The target was the Type ISP restriction-modification enzyme LLaBIII C-terminal specificity domain-containing protein.

Target sequence: MNANGTRLSGITKDLWNQWQLTKQDWPDAKSQEFERKYLQELISSVDKAVTVIEQLDKVVAKIRSDCE

Starting nanobody, with each chain numbered sequentially: EVQLLESGGGEVQPGGSLRLSCAASGFTSDSGSTSWYRQAPGKQREWVSTIYIFDIAFYAESVKGRFTISRDNAKNTLYLQMSSLRAEDTAVYYCAKGSYSDIDDLDDFYEHLYWGQGTLVTVKP

The predicted pose of the binder on its target:
């Protein structure tokens, strides 16, 4: 779970960096609209997903402790 | 308990700069969105900026290019650097921080927002 959260985080950061480069070649109002409508929603969803993954990791650790 | 405390507001001339701070305490996790909002007299509260994981930030069109949101996790502090201030930026500025519900009892996942008291920014005409 921690490894999966770390991988999701890394992929998301790479995507964001690639988007910044793409904007340099697409510097009009459509790229700004795309960013606000789609990329912000994506980043928000990743933020929630990472939180859930962290919570799941804690639950799994507690289950393992209780079963030992 | 959970608290958010804004500071750094004040009076400034048009074209000036201010840096707002929001000290957070009592949160058990760094998860959730962290945002600035503002409310001018007689107007509805409007979103200004949000910072997400990896310090990825988004801005309202009216402040894009002039305001910068940032945070210092070691100090549990959110910042809003405001520059090129205009009279229309006069408002009470609020920070807001989300905290997600626990998932260990399979209840619906939800985000609860906590709000600060606000700090007044006045840009003189």
């Amino acid at each position: 779970m921690n490894a999966n959260g770390t991988r999701l985080s890394g992929i998301t950061k790479d995507l964001w960096n690639q988007w910044q480069l793409t904007k340099q070649d697409w510097p009009d109002a459509k790229s700004q609209e795309f960013e606000r409508k789609y990329l912000q929603e994506l980043i928000s969803s990743v933020d929630k997903a990472v939180t859930v993954i962290e919570q799941l990791d804690k639950v799994v650790a507690k289950i393992r402790s209780d079963c030992e | 308990e959970v608290q958010l405390l804004e500071s750094g507001g004040g009076e400034v001339q048009p074209g000036g700069s201010l840096r707002l701070s929001c000290a957070a305490s009592g949160f058990t996790s760094d998860s959730g969105s962290t945002s600035w909002y503002r409310q001018a007299p007689g107007k509805q509260r409007e979103w200004v900026s949000t910072i997400y994981i990896f310090d990825i930030a988004f801005y309202a069109e009216s402040v894009k290019g002039r305001f910068t949101i940032s945070r210092d996790n070691a100090k549990n502090t959110l910042y809003l650097q405001m520059s090129s201030l205009r009279a229309e930026d006069t408002a009470v500025y609020y920070c807001a921080k989300g905290s997600y519900s626990d998932i260990d009892d399979l209840d619906d996942f939800y985000e609860h927002l906590y709000w600060g008291q606000g700090t007044l920014v006045t840009v003189k005409p």

Neither structures nor outcomes were measured: every pose was computed, and every effect on binding was judged from how a structure prediction model scored the interface.

## Mutant 1: I56F/F58I

In the binder's CDR2, I56 lay against target W16 and I43, while F58 touched target W16, E35, L39, Q40 and I43. I56F/F58I scored below the starting design, which remained the running best. The mutant could not be placed reliably. Since the swap kept both positions hydrophobic, side-chain shape probably mattered too.

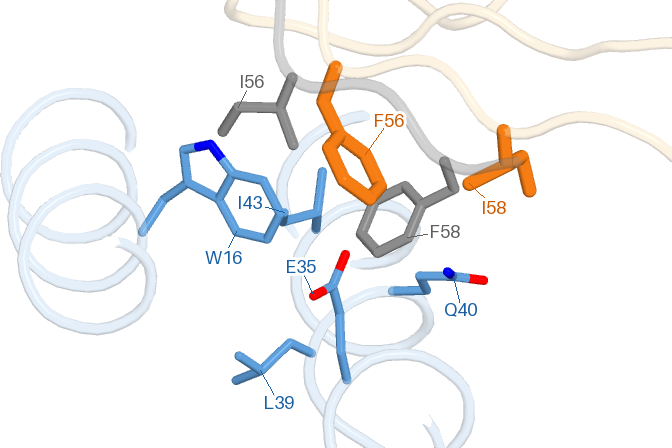
I56F/F58I near target W16, E35, Q40 and I43, with old side chains in gray, new ones in orange and target residues in blue. Here and below, any dashes link polar atoms that lie close in one sampled model; the discussion ignores those that don't recur across predictions.

## Mutant 2: I56V/F58R

I56V/F58R shortened one of the side chains covering target W16 and I43 and made the other positively charged. The mutant underperformed badly in silico and was dropped. Its pose was uncertain, but less nonpolar cover for that patch was a plausible cause.

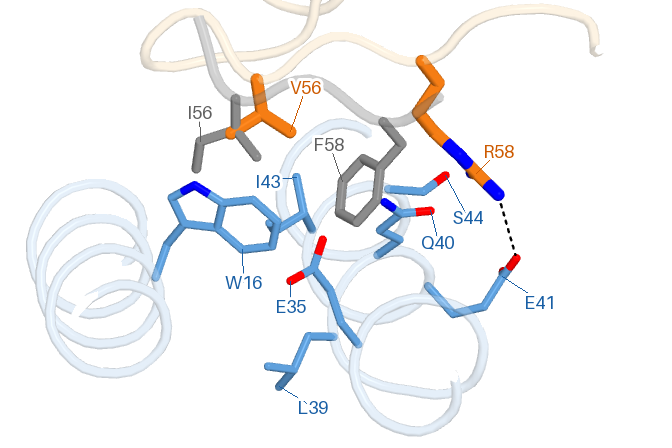
I56V/F58R with target W16, E35, L39, Q40 and I43.

## Mutant 3: Y100E/F109Y

In CDR3, Y100 hydrogen-bonded to target D47 and leaned on K48 and T51, while binder F109 touched target V52. Y100E/F109Y scored about level with the running best and was not kept. Y109 still met target V52, and E100 made a backbone hydrogen bond to target Q55. The ring at position 100 seemed dispensable in this setting.

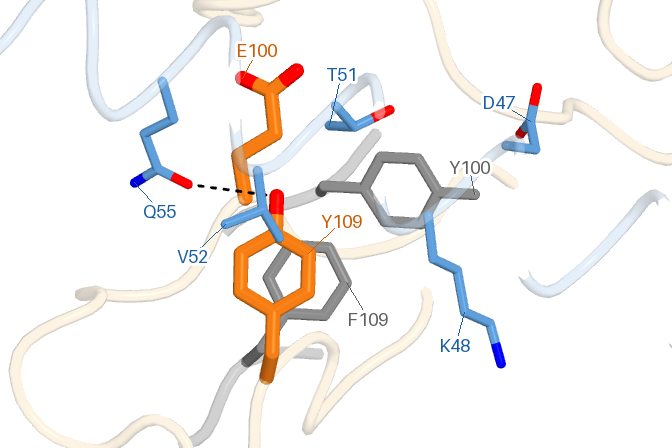
Y100E/F109Y with target D47, K48, T51, V52 and Q55.

## Mutant 4: G98Y/E111D

G98Y/E111D changed CDR3 residues that had no stable contact with the target. The modelled interface neither improved nor deteriorated appreciably, so the running best stood. Y98 reached target K48, apparently to little benefit, and D111 remained unengaged.

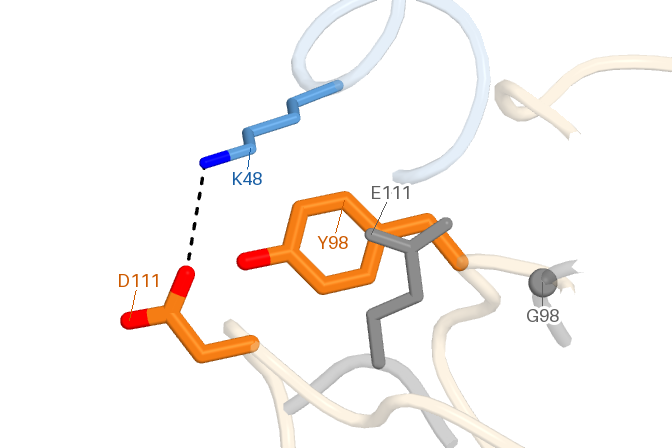
G98Y/E111D with target K48.

## Mutant 5: D102W/I103V

Binder D102 only grazed target Q55, whereas binder I103 touched target Q55 and L56 and made a backbone hydrogen bond to Q55. D102W/I103V performed on a par with the running best in silico and was set aside. W102 met target L56 as V103 disengaged, suggesting that one contact had simply replaced another.

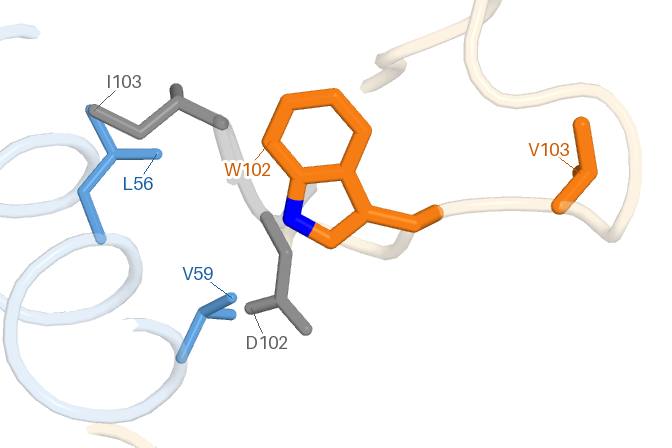
D102W/I103V with target L56 and V59, the old binder overlaid on the new pose.

## Mutant 6: I56M/F58N

I56M/F58N replaced the CDR2 residues covering target W16 and I43 with a flexible methionine and a small polar asparagine. It was far inferior to the running best by the score. No dependable pose emerged, though asparagine would be expected to cover this hydrophobic surface poorly.

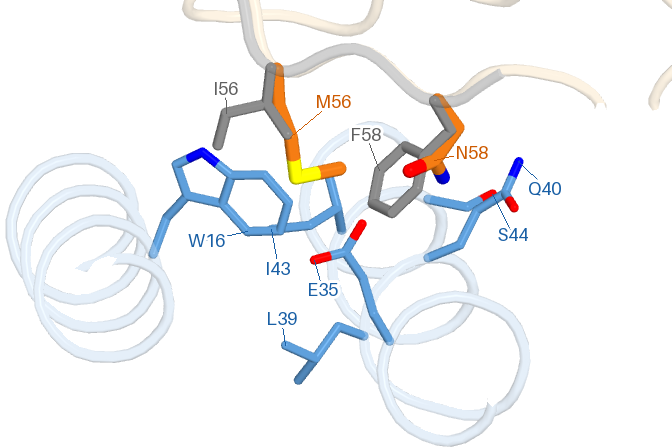
I56M/F58N overlaid on the earlier design's pose, with target W16, E35, Q40 and I43.

## Mutant 7: F54A/D102S

F54 in CDR2 rested on target S9, T12 and K13, and D102 in CDR3 brushed target Q55. F54A/D102S outperformed the starting design by a wide margin in silico and became the running best.

A54 touched only target K13, and S102 had no lasting contact. Nearby, binder I53 gained target S9 and V50, and binder I56 gained target T12. Removing the bulky ring may have let CDR2 settle closer to the helices, although the loss of charge at position 102 could also have contributed.

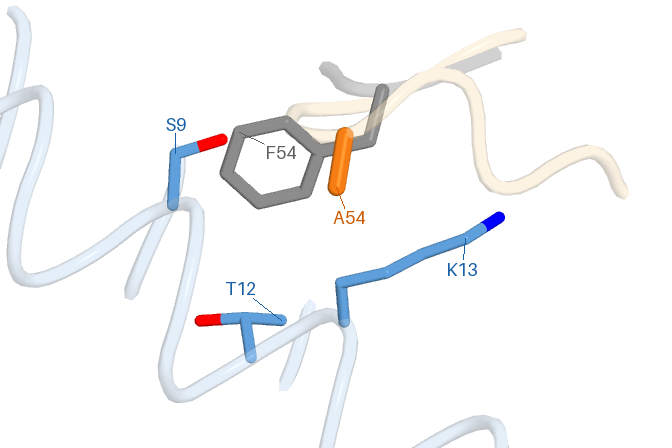
F54A with target S9, T12 and K13.

## Mutant 8: T28P/D108P

T28 in CDR1 hydrogen-bonded to target Q55 and made a backbone hydrogen bond to target K58; binder D108 had no regular partner. T28P/D108P scored much like the running best and was not adopted. P28 kept the bond to target K58, and P108 skimmed target V52. The threonine's bond to Q55 appeared nonessential.

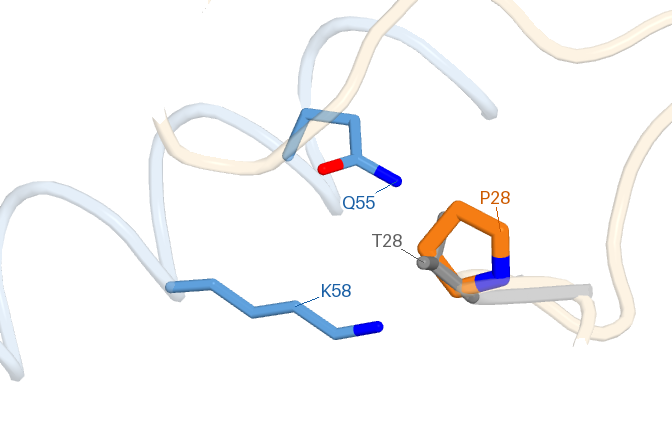
T28P with target Q55 and K58.

## Mutant 9: S29H/Y100L

Binder S29 hydrogen-bonded to target E54, and binder Y100 now lay on target T51 and V52. With S29H/Y100L the modelled interface held roughly steady, leaving the running best in place. H29 met target T51, L100 kept the tyrosine's partners, and binder F109 gained target K48. The added packing may have offset the lost hydrogen bond.

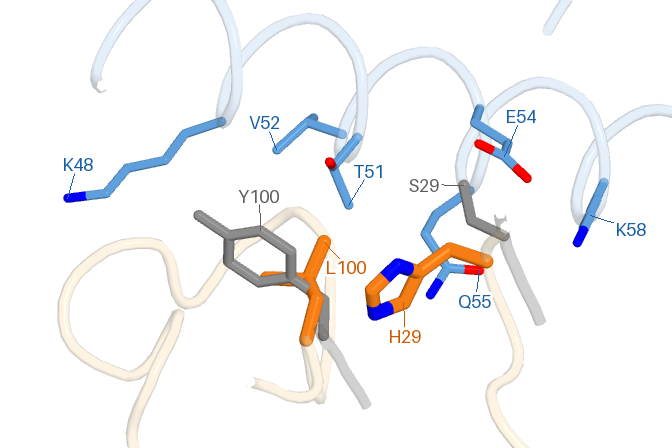
S29H/Y100L with target K48, T51, V52 and E54.

## Mutant 10: T28I/Y52W

Binder T28 bonded to target Q55 and K58, while binder Y52 hydrogen-bonded to target Q40 and lay along I43, S44 and D47. T28I/Y52W scored below the running best. I28 lost steady contact, W52 kept its partners except target Q40, and binder Y100 left target V52. These losses probably outweighed a new backbone hydrogen bond from binder G32 to target D47.

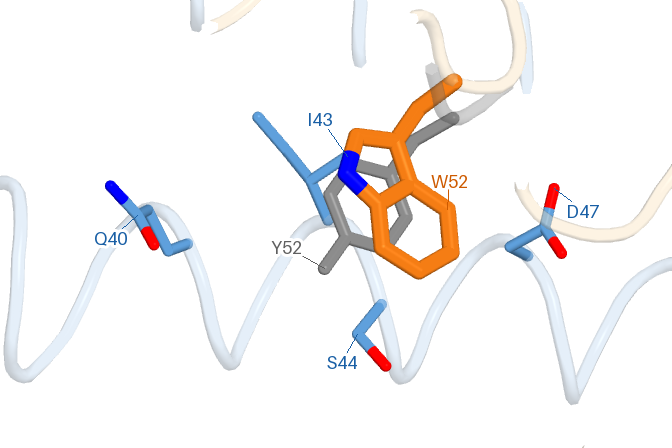
Y52W with target Q40, I43, S44 and D47.

## Mutant 11: I53N/I56S

Binder I53 sat among target S9, T12, V46, D47 and V50, and binder I56 covered target T12, W16 and I43. The modelled interface deteriorated sharply with I53N/I56S, which was discarded. N53 retained only target D47, S56 lost target T12, and CDR1 gave up hydrogen bonds while CDR3 gained some. Small polar side chains likely could not fill this largely nonpolar surface.

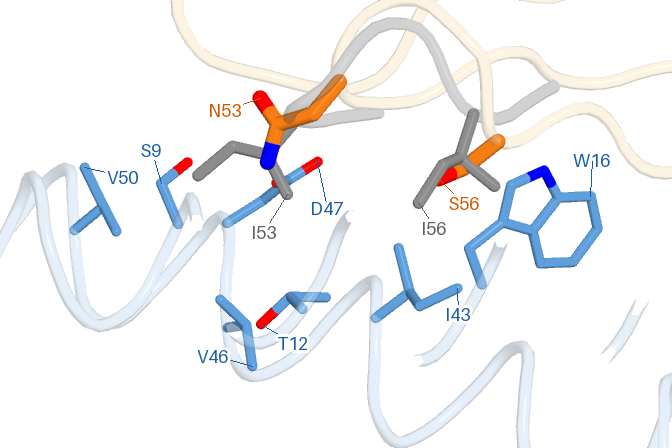
I53N/I56S with target T12, W16, I43, V46, D47 and V50.

## Mutant 12: S33P/G98E

S33 in CDR1 made a backbone hydrogen bond to target D47, and G98 in CDR3 had no persistent contact. S33P/G98E was superior by the score and became the running best, with F54A/D102S retained.

P33 rested against target D47 and K48, and E98 formed a salt bridge with that lysine. Binder S31 gained contact with target T51, while binder G32 and S102 gained backbone hydrogen bonds to target D47 and Q55, respectively. Charge pairing and a stiffer CDR1 could both have helped, but neither mutation was tested alone.

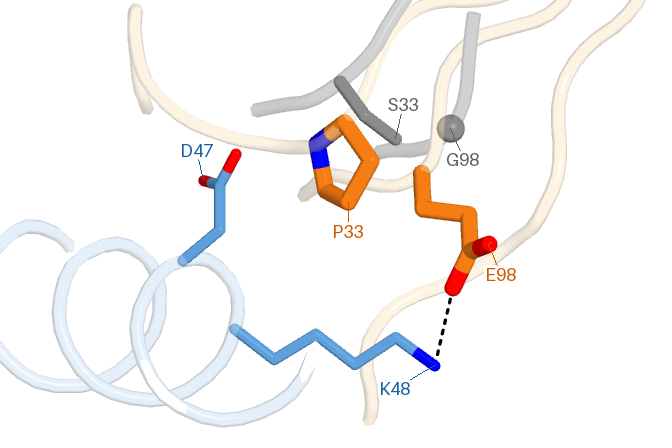
S33P/G98E with target D47 and K48.

## Mutant 13: Y52R/I103P

Binder Y52 engaged target Q40, I43, S44 and D47, and binder I103 now touched target V59 and K62. Y52R/I103P scored far below the running best. R52 formed a salt bridge with target D47 but lost Q40, and P103 met target K58 instead of the isoleucine's partners. Binder G32 also lost its backbone bonds to target D47 and T51. The new charge pair apparently could not repay losses spread across the loops.

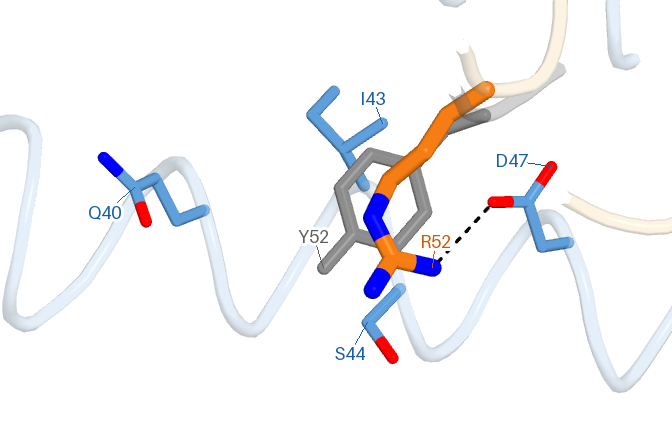
Y52R with target Q40, I43, S44 and D47.

## Mutant 14: P33N/I56M

Binder P33 contacted target D47 and K48, and binder I56 contacted target T12, W16 and I43. P33N/I56M underperformed the running best in silico. N33 made a backbone hydrogen bond to target D47 and M56 added target K13, but binder I53 left target T12 and binder E98 lost its salt bridge to target K48. The proline, the branched isoleucine or both may have helped position their neighbours.

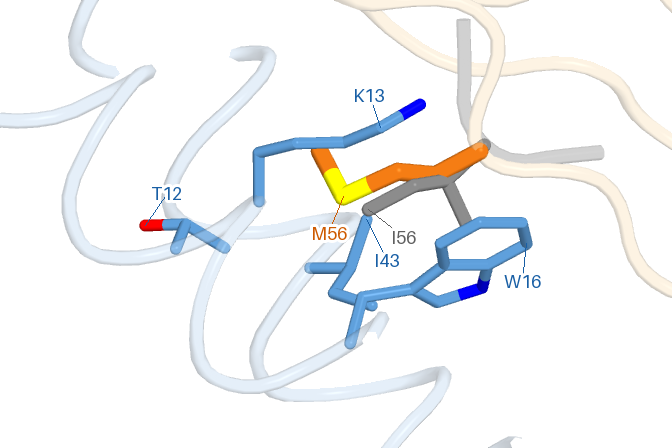
I56M with target T12, K13, W16 and I43.

## Mutant 15: I53R/F109I

Binder I53 nestled among target S9, T12, V46, D47 and V50, while binder F109 spanned target V52, Q55 and L56. By the score, I53R/F109I was greatly inferior to the running best. R53 formed salt bridges with target D47 and E54 but left S9, T12 and V46. I109 kept only target V52, and binder T28 and S29 lost their hydrogen bonds. Added charge pairing again seemed a poor trade for close packing.

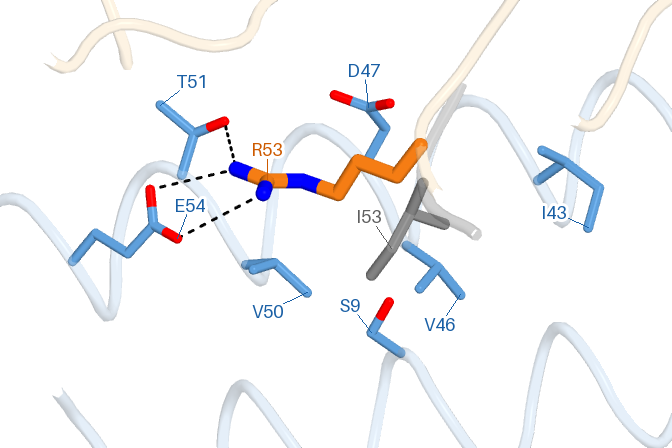
I53R with target S9, V46, D47, V50, T51 and E54.

## Mutant 16: F58Y/Y100D

Binder F58 touched target W16, E35, Q40 and I43, and binder Y100 touched target T51, V52 and Q55. F58Y/Y100D scored far below the running best. Without a trustworthy pose, contacts could not show whether the added hydroxyl, the acidic side chain or both were responsible.

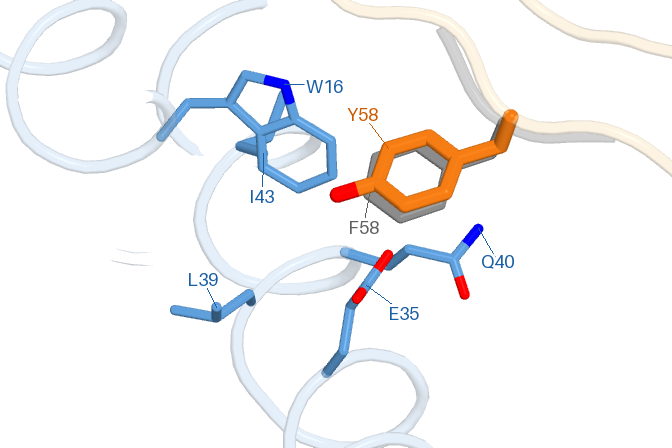
F58Y with target W16, E35, L39, Q40 and I43.

## Mutant 17: I56Y/Y100W

I56Y/Y100W enlarged the side chain on target T12, W16 and I43 and the one on target T51, V52 and Q55. The modelled interface deteriorated severely, and the running best stood. Y56 added a hydrogen bond to the backbone of target K13, while W100 met target K48 and T51. The pose shifted, and CDR1 lost bonds to target E54, Q55 and K58, suggesting that the extra bulk did not fit the earlier arrangement.

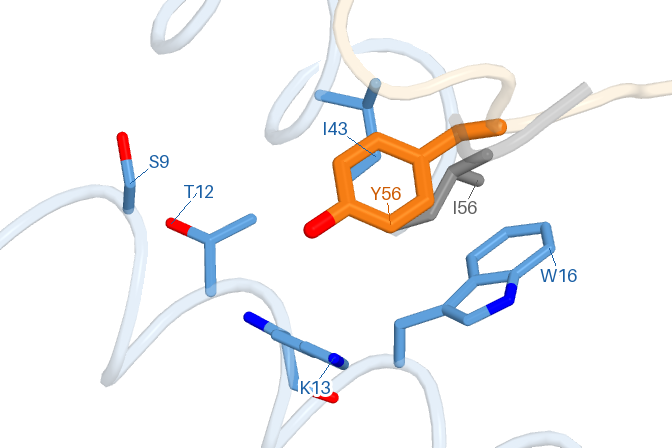
I56Y with target S9, T12, K13, W16 and I43.

## Mutant 18: F58Y/Y100N

F58Y/Y100N added a hydroxyl to the ring beside target W16, E35, Q40 and I43, and removed the ring beside target T51, V52 and Q55. It heavily underperformed the running best in silico. Y58 hydrogen-bonded to target E35 but left I43, N100 held only a hydrogen bond to target Q55, and binder Y52 lost target Q40. The new polar bonds probably came at the expense of more useful packing.

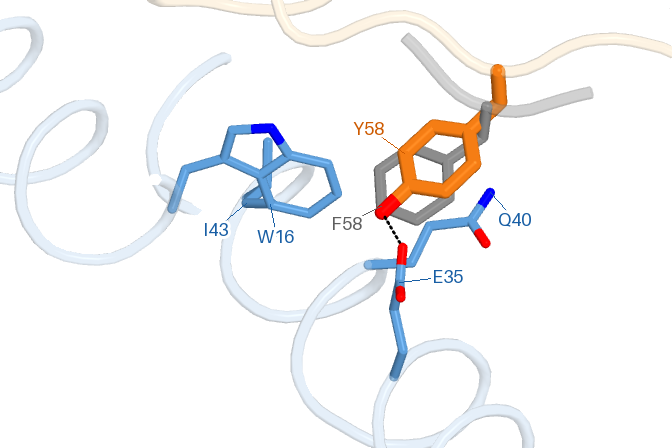
F58Y with target W16, E35, Q40 and I43.

## Final design

The overall best carried S33P/F54A/G98E/D102S. It scored far above the starting design, and its interface was predicted with moderate confidence.

Final sequence: EVQLLESGGGEVQPGGSLRLSCAASGFTSDSGPTSWYRQAPGKQREWVSTIYIADIAFYAESVKGRFTISRDNAKNTLYLQMSSLRAEDTAVYYCAKESYSSIDDLDDFYEHLYWGQGTLVTVKP

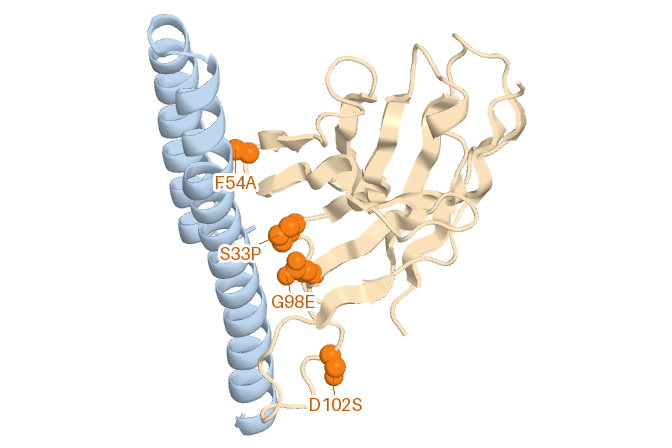
The final complex, with the target in pale blue, the binder in pale orange and the side chains of S33P/F54A/G98E/D102S as orange spheres.

## What the predictions favored

Mutations came in pairs, so preferences at single positions remained inferences. The predictions most consistently favored a closely fitting, hydrophobic CDR2: I53 against target V46 and V50, I56 and F58 over target W16 and I43, and Y52 hydrogen-bonded to target Q40. Every mutant that altered one of these binder residues scored lower. A small alanine at binder position 54, introduced together with S102, accompanied the largest gain.

Beside this core, the predictions favored binder P33 against target D47 and K48, together with an acidic E98 paired with that lysine. CDR1 hydrogen bonds to target D47, T51 and E54 and CDR3 packing on target V52, L56 and V59 extended the interface. Binder positions 28, 29 and 100 tolerated some substitutions in earlier backgrounds.

The predictions argued against polar or charged replacements for the hydrophobic CDR2 residues, aromatic bulk at binder position 56, tyrosine at 58, and new hydrogen bonds or salt bridges that displaced existing packing.